# An antibody Fv against a tetratricopeptide repeat protein

The binder covers a surface of short helices and loops on a tetratricopeptide repeat protein from Pseudomonadota, taking in the N-terminus, several acidic residues and a nonpolar helix face. All structures and binding changes here come from computational prediction, and none is measured.

The target: MPTENVIQKSAALRGKGKFDDAIELIERSIHNIDPDTKVIAWLEAFRAAKEKGDQALTRKYAELVASEEPDMPSVQDYL

The starting Fv: VH: EVQLQQSGADLVKPGASVKLSCTASGFTSTYSITHWVKQRPEQGLEWIGRIITDYGLTKYDPKFQGKATITTDTSSNTAYLQLSSLTSEDTAVYYCASLLFSPEYNRIYWGQGTSVTVSS VL: DIQMTQSPASLSASVGETVTITCRASGNINYFLAWYQQKQGKSPQLLVYSASSLSDGVPSRFSGSGSGTQYSLKINSLQPEDFGSYYCQHSGQNPETFGGGTKLEIK

A model of the two together, with the target as the first chain:
């Protein structure tokens, strides 16, 4: 469990419309995140991709979320 | 200041059920992953399971399948552990531990523990 | 399921000594290992996460190391407040099992 919350930092970048920066932060941090927290991290990348309007990235991150939690409700419509 | 407040000690009879609570306070709304941990007297820690609170998604140690049920009430920031068909093996202190994703950091917080005593 | 074998089960040492506690996992846990301290009558407290990262406020005399299946917690220059029990826990998969614990007694 990291001492800084990259998930919330990514959410702040997304709130500023910096979607690619939000995604990149998650991507470079993911290897240091344990499996249960990893699903929340991929959910942030999913949200950034969705708000960016990038359908291919949205599906990529929906699949990554589902690989950790197959029954995650918020991504089901994008698989 | 973040606090996890657990429900008070319980003395219960074999065969009954008990429902323990763990309420988070001192932060704004955020994601959380709440774990439940058992510690029998003079013994080590056992992981029971966890719930991803916003989505109600649970996983359990196979040893606790059918024994433990983890639920949440997100409107009150409370997680629950229900233990069924109690036996003397369920006499323990039960801890909740939550990974909270606040705006500034994610950290694990522990409740103070709830003692459950199963007696005939 | 991954089992954690922690050793020693108990340990006596004097203030100022250096001690090492070990955990062996039955399968690769990829650095997803935490160390907890539990003082008598209190909840566990996180010392180390991700095998070697110190939690906020933990003194630098604590250090974690290891990879793959073998991990260690080292406590340099023991202080009286280090007395208590220590547990490792993996989070590399479900279930997230704990080691059996080490009771550290200060002589």
């Amino acid at each position: 469990m990291p001492t800084e919350n990259v998930i919330q930092k990514s959410a702040a970048l997304r709130g500023k419309g910096k979607f690619d920066d939000a995604i990149e932060l998650i991507e470079r941090s993911i290897h240091n995140i344990d499996p249960d927290t990893k699903v929340i991290a991929w959910l942030e990348a999913f949200r950034a991709a969705k708000e960016k309007g990038d359908q291919a990235l949205t599906r990529k991150y929906a699949e990554l979320v589902a690989s950790e939690e197959p029954d995650m409700p918020s991504v089901q419509d994008y698989l | 200041e973040v606090q996890l407040q657990q429900s008070g000690a319980d003395l219960v009879k074999p065969g009954a059920s008990v429902k323990l609570s763990c309420t988070a306070s001192g932060f704004t709304s955020t994601y959380s992953i709440t774990h439940w941990v058992k510690q029998r007297p003079e013994q080590g820690l056992e992981w029971i399971g966890r719930i991803i609170t916003d989505y109600g998604l649970t996983k359990y140690d196979p040893k606790f399948q059918g024994k433990a049920t983890i639920t949440t009430d997100t409107s009150s920031n409370t997680a629950y552990l229900q233990l069924s068909s109690l036996t003397s093996e369920d006499t323990a202190v039960y801890y909740c531990a939550s990974l909270l994703f606040s705006p500034e950091y994610n950290r694990i917080y522990w409740g103070q523990g709830t003692s459950v005593t199963v007696s005939s | 399921d991954i089992q954690m074998t922690q050793s020693p089960a108990s340990l006596s040492a004097s203030v100022g000594e250096t001690v090492t506690i070990t955990c062996r996992a039955s399968g690769n846990i990829n650095y997803f290992l935490a160390w907890y301290q539990q003082k008598q009558g209190k909840s566990p407290q996180l010392l180390v996460y991700s095998a070697s990262s110190l939690s906020d406020g933990v003194p630098s005399r604590f250090s974690g190391s290891g990879s793959g299946t073998q991990y260690s917690l080292k406590i340099n220059s023991l202080q009286p407040e280090d007395f208590g029990s220590y547990y490792c826990q993996h989070s590399g998969q479900n279930p997230e099992t704990f080691g059996g614990g080490t009771k550290l007694e200060i002589k």

Numbering is sequential along each chain. Binder residues are marked VH or VL, and unmarked residues are the target's. Each mutant is compared with the baseline, the best design up to that point.

## The two CDR3 loops

Is binding worse or better with tyrosines in place of VL Ser91 and VL Asn94? Better, by prediction, and this becomes the baseline. VL Tyr91 loses serine's hydrogen bond to Asp34 but still packs there. Where asparagine only grazes Asp36, VL Tyr94 lies against Pro35 and Asp36 and hydrogen-bonds to the latter's side chain and backbone. The longer reach plausibly helps, though the edits share the credit.

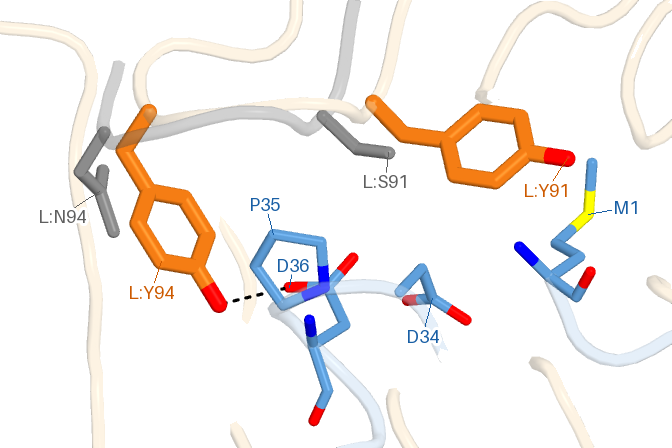
Tyrosines at VL 91 and 94 near Asp34, Pro35 and Asp36, with old side chains gray, new ones orange and target residues blue. Dashes in these pictures mark polar contacts in a single prediction; the text follows the consensus of the predictions, so the two can differ.

Does the Fv bind more tightly or loosely with phenylalanine in place of VH Leu99, arginine in place of VH Phe101 and aspartate in place of VL Gly92? Far more loosely, as modelled. No reliable complex emerges. VH Phe101 normally rests against Ile7, Gln8, Thr37 and Ile40, a largely nonpolar spot that may resist a charge, but any of the edits could be responsible.

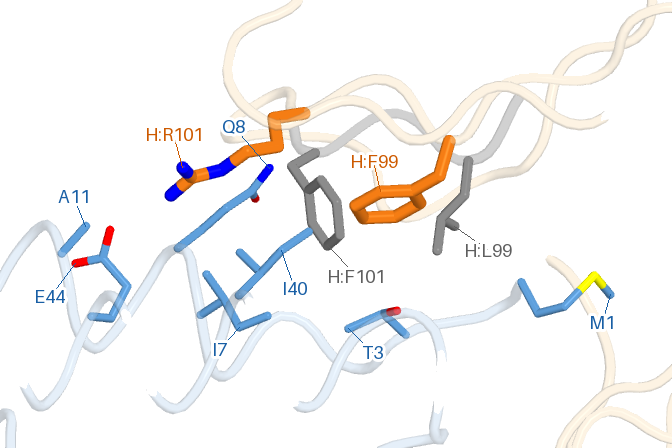
Arginine at VH 101 and phenylalanine at VH 99, with Met1, Ile7, Gln8 and Ile40.

## The tip of VH CDR2

Is leucine in place of VH Tyr55 worth having? Probably: a gain is predicted, and the baseline takes it up. Leucine keeps the packing on Leu43 and Met72 while giving up a hydrogen bond to Arg47. Fitting these greasy side chains seems to matter more than that bond.

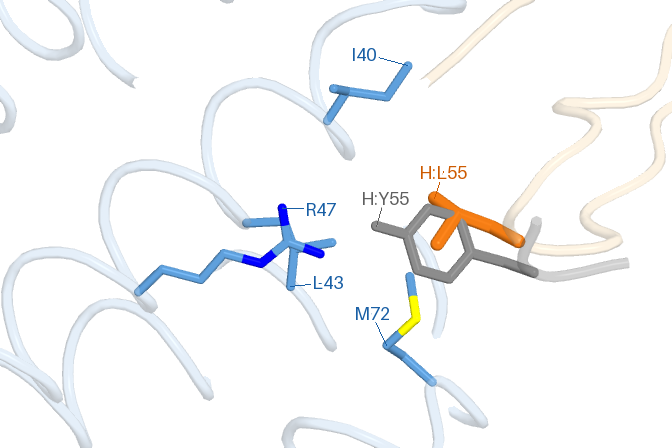
Leucine at VH 55 beside Leu43, Arg47 and Met72.

How does affinity compare with histidine in place of VH Leu55? It is predicted to be lower. Histidine touches the same Leu43 and Met72, and VH Tyr31 even gains contacts with Ile7, Leu43 and Glu44. As with tyrosine, a ring bearing polar atoms may suit this patch less than leucine does.

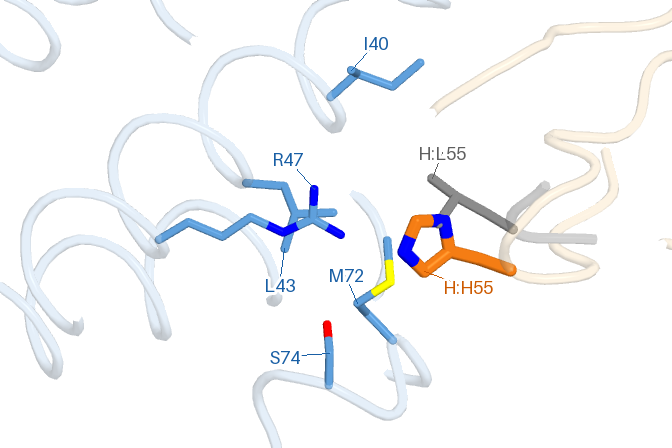
Histidine at VH 55 beside Leu43, Arg47 and Met72.

## VH CDR3 and its neighbours

Is binding worse or better with asparagine in place of VH Phe101, leucine in place of VL Phe32 and tryptophan in place of VL Gly92? Far worse, the model says, and it cannot place the binder with confidence. The edits remove well-packed rings from both chains, including the one covering Asn32 through Pro35, and add bulk near Pro35. Their effects cannot be separated.

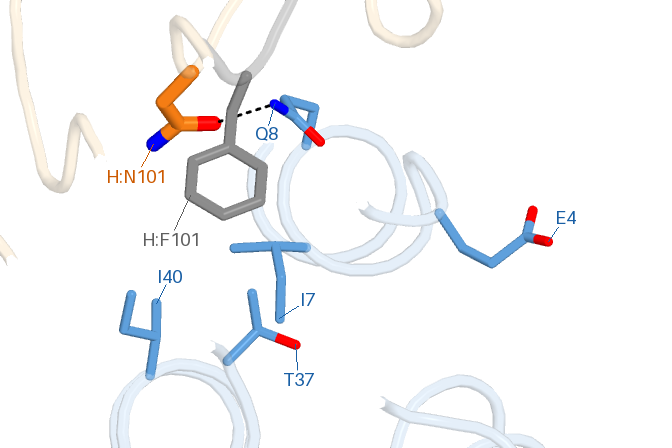
Asparagine at VH 101 with Glu4, Gln8, Thr37 and Ile40.

Does aspartate in place of VH Ser102 tighten or loosen binding? Neither; it is predicted to bind about as well, and the baseline stands. Serine only brushes Asn5 and Gln8, and aspartate only Gln8. New contacts elsewhere in the loop, including a hydrogen bond from VH Asn106 to Asn5, bring no net gain.

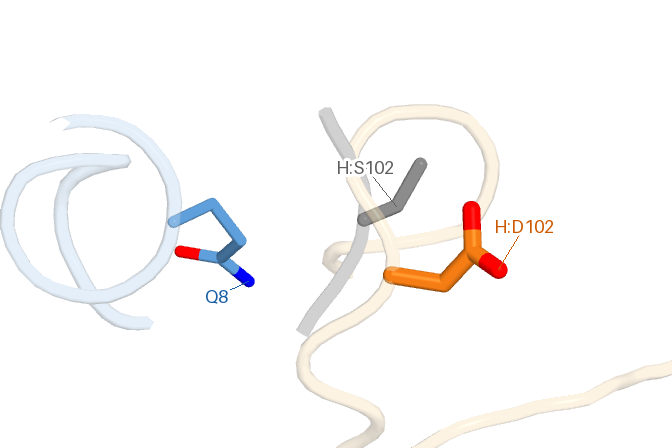
Aspartate at VH 102 near Gln8.

What about isoleucine in place of VH Phe101, tyrosine in place of VL Phe32 and valine in place of VL Tyr91? Binding is predicted to fall steeply, with no dependable docking. All three original rings pack on the target, so even edits that stay largely hydrophobic may disturb too much at once.

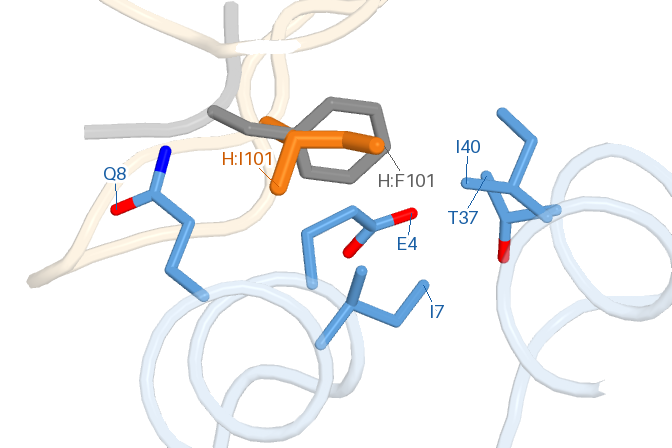
Isoleucine at VH 101 with Glu4, Gln8, Thr37 and Ile40.

Imagine valine in place of VH Ile33, leucine in place of VH Phe101 and glycine in place of VH Ser102: how does affinity compare? Computed affinity is roughly unchanged, and the edits are not kept. The shorter valine holds Asp36 but loses Ile40. Leucine's packing narrows to Thr37, while its backbone and glycine's both hydrogen-bond to Asn5. The new bonds may offset the lost packing.

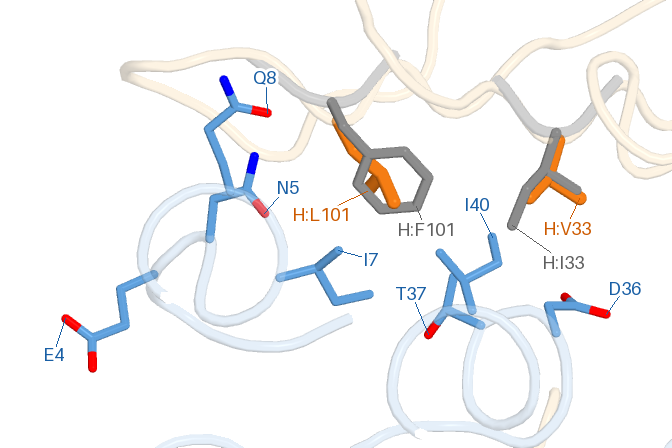
Leucine at VH 101 and valine at VH 33, with Asn5, Asp36, Thr37 and Ile40.

## VH CDR2 and the VL face

Is binding worse or better with glycine in place of VH Leu57 and aspartate in place of VL Glu96? Worse, in the prediction. Leucine packs on Val39 and Glu69, whereas glycine scarcely reaches Glu69. Aspartate still leaves a negative charge near Asp36, so the pair appears to sacrifice packing without ending the repulsion.

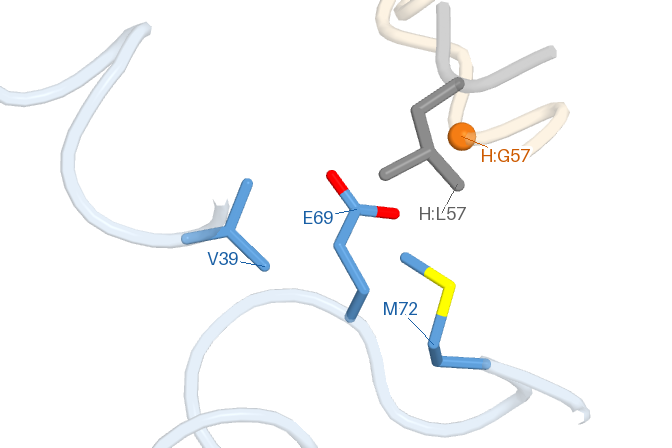
Glycine at VH 57 with Val39, Glu69 and Met72.

Is the hold tighter or looser with tyrosine in place of VH Leu55 and asparagine in place of VL Phe32? It is expected to be much looser. Tyrosine regains the bond to Arg47 but undoes an earlier improvement. Asparagine only skims Asp34 and Pro35, where the ring covers Asn32 through Pro35, and VL Tyr94 loses its bond to the Pro35 backbone. Both edits probably contribute.

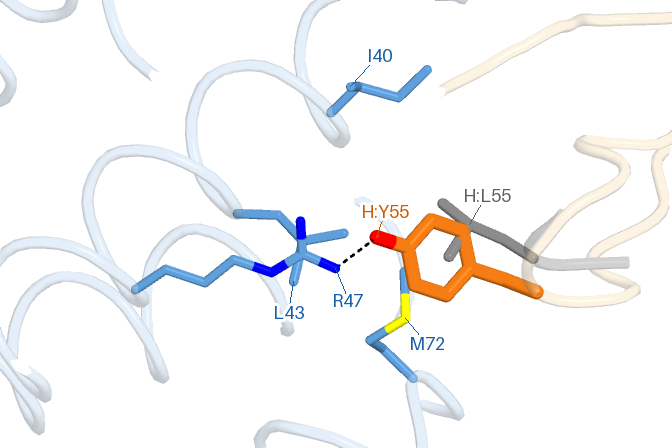
Tyrosine at VH 55 beside Leu43, Arg47 and Met72.

Is isoleucine in place of VL Tyr91 worthwhile? Probably not; a large loss is predicted. The binder settles in a different orientation, with isoleucine against Pro2 instead of Asp34. Serine and tyrosine both sit against Asp34, so a branched side chain with no polar group may be a poor match there.

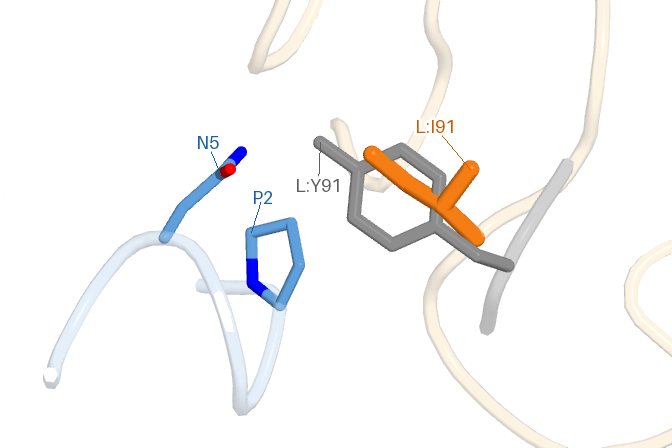
Isoleucine at VL 91 near Pro2 and Asn5, with the old binder laid onto the new pose.

How does affinity compare with leucine in place of VL Tyr49? It is comparable in the model, so tyrosine stays. This framework position trades packing on Pro2 for packing on Met1, suggesting that either side chain can cover the target's nonpolar N-terminus.

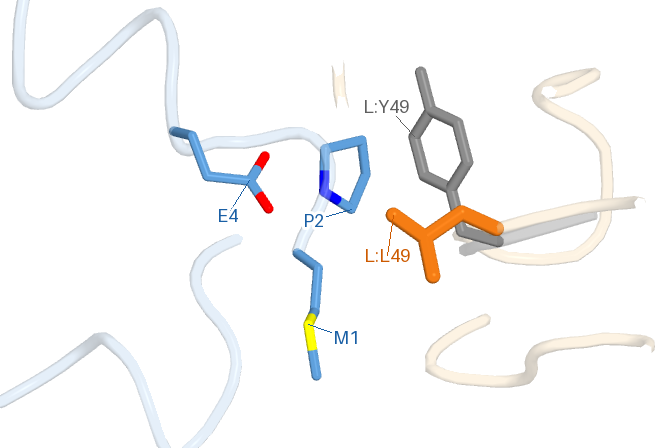
Leucine at VL 49 with Met1, Pro2 and Glu4.

Is binding worse or better with threonine in place of VH Ser29, isoleucine in place of VH Leu57 and valine in place of VL Tyr94? The prediction is worse. Threonine, like serine, hardly meets Gln8, and isoleucine keeps Glu69 while exchanging Val39 for Met72. Valine loses tyrosine's packing and hydrogen bonds at Pro35 and Asp36, the likeliest cost, though it is not tested alone.

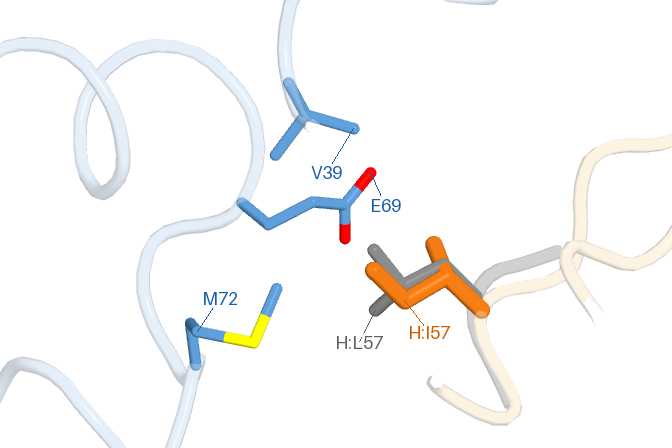
Isoleucine at VH 57 with Val39, Glu69 and Met72.

## VH CDR3 and the surroundings of Asp36

Does lysine in place of VH Phe101 make binding tighter or looser? Looser, as computed. Lysine touches Glu4 and hydrogen-bonds to Thr37, but loses the contacts with Gln8 and Ile40. A charged tip appears to be a poor exchange for nonpolar packing here.

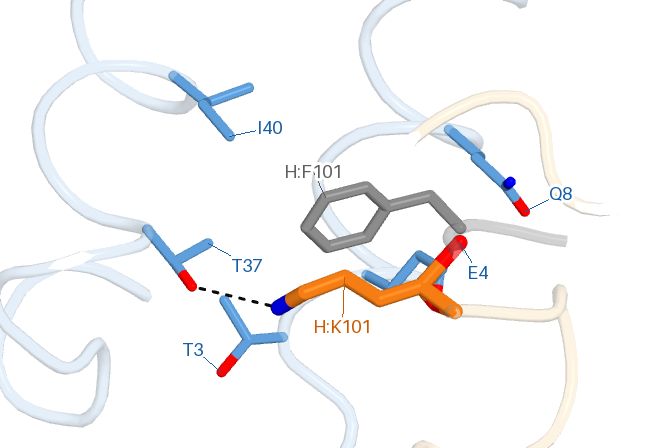
Lysine at VH 101 with Glu4, Gln8, Thr37 and Ile40.

Is it worth combining leucine in place of VH Phe101, glycine in place of VH Ser102 and lysine in place of VH Tyr105? Probably: a gain is predicted, and this mutant becomes the baseline. Leucine packs on Thr37, glycine's backbone bonds to Asn5, and lysine rests on Pro2, where tyrosine has no lasting contact. VH Glu104 and VH Asn106 now pair backbone to backbone with Asn5 and Thr3, which may outweigh packing lost at Asp34, Ile40 and Leu43. The earlier mutant with this leucine and glycine shows no gain, so adding lysine, retaining VH Ile33, or both make the difference.

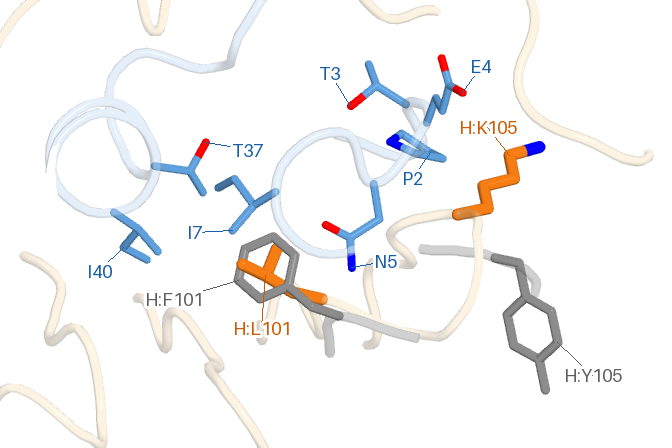
Leucine at VH 101 and lysine at VH 105, with Pro2, Thr3, Asn5 and Thr37.

Imagine isoleucine in place of VH Arg50 and proline in place of VH Leu55: how does affinity compare? Predicted affinity is far lower. Isoleucine touches Asp36 but cannot form arginine's salt bridge, and VH Leu101 leaves Thr37. Proline still meets Met72, though it may distort the loop. A new salt bridge between VH Asp54 and Arg47 does not compensate.

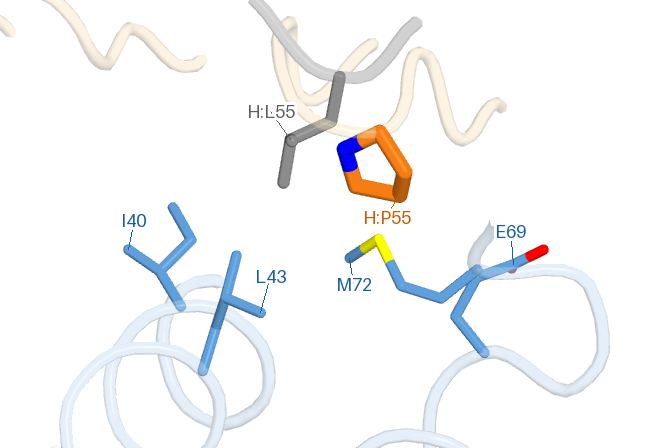
Proline at VH 55 with Leu43, Glu69 and Met72.

Is binding worse or better with leucine in place of VH Pro103 and arginine in place of VL Glu96? Worse, according to the model. Arginine replaces the repulsion near Asp36 with salt bridges to Asp34 and Asp36, and leucine's backbone bonds to Asn5. These contacts do not explain the loss; burying arginine or removing proline's rigidity may carry a cost.

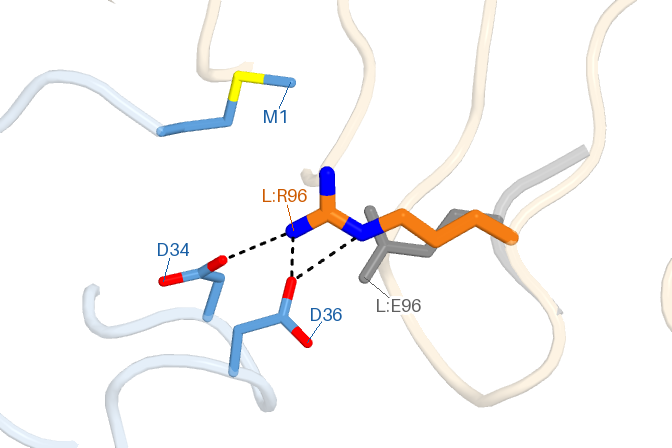
Arginine at VL 96 with Met1, Asp34 and Asp36.

Is binding tighter or looser with alanine in place of VH Leu57, serine in place of VH Pro103 and arginine in place of VL Glu96? It is predicted to be looser. Alanine still touches Glu69, serine's backbone bonds to Gln8, and arginine pairs with Asp36. However, VH Ile33 and VH Leu101 leave Thr37, and VH Gly102 loses its bond to Asn5, suggesting a shifted loop. Both mutants with this arginine also lack the proline, so neither edit can be blamed alone.

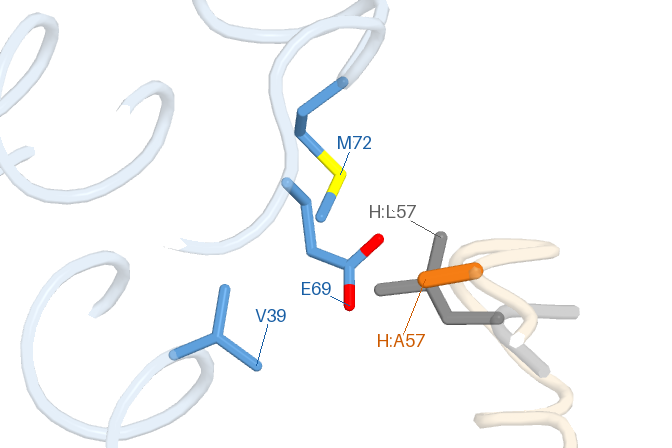
Alanine at VH 57 with Val39, Glu69 and Met72.

## What the target wants

The best design carries VH Leu55, VH Leu101, VH Gly102, VH Lys105, VL Tyr91 and VL Tyr94. It is predicted to bind far better than the starting Fv, through a confidently modelled interface.

Its sequence: VH: EVQLQQSGADLVKPGASVKLSCTASGFTSTYSITHWVKQRPEQGLEWIGRIITDLGLTKYDPKFQGKATITTDTSSNTAYLQLSSLTSEDTAVYYCASLLLGPEKNRIYWGQGTSVTVSS VL: DIQMTQSPASLSASVGETVTITCRASGNINYFLAWYQQKQGKSPQLLVYSASSLSDGVPSRFSGSGSGTQYSLKINSLQPEDFGSYYCQHYGQYPETFGGGTKLEIK

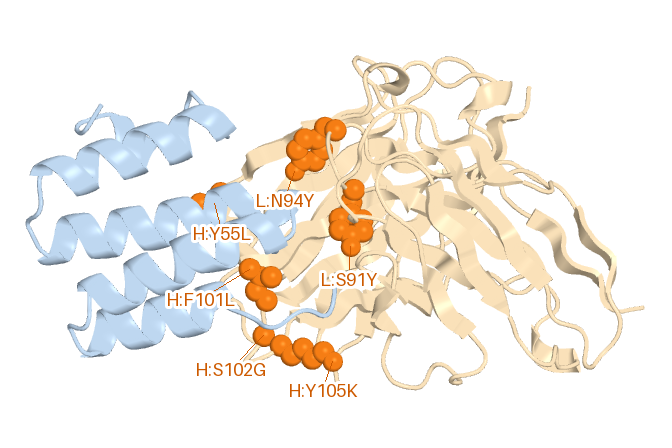
The whole final complex, with the target pale blue, the binder pale orange and side chains that differ from the start as orange spheres.

The predictions favor aromatic cover over the target's Ile33 to Asp36 stretch, from VL Phe32, VL Tyr91 and VL Tyr94, with the last hydrogen-bonding to Asp36 and VH Arg50 supplying a salt bridge. They favor leucine at VH 55 against Met72, leucine at VH 57 against Glu69, and leucine or phenylalanine at VH 101 against Thr37. Along the target's N-terminus, the preferred design pairs the VH CDR3 backbone with Thr3 and Asn5 and rests VH Lys105 on Pro2, while VL 49 accepts tyrosine or leucine.

The predictions argue against a positive charge at VH 101, tyrosine or histidine at VH 55, and isoleucine at VL 91. On evidence from combined edits only, they also discourage replacing VL Phe32, VL Tyr94, VH Arg50 or VH Pro103, or shortening VH Leu57. An added hydrogen bond or salt bridge does not by itself ensure better predicted binding to this surface.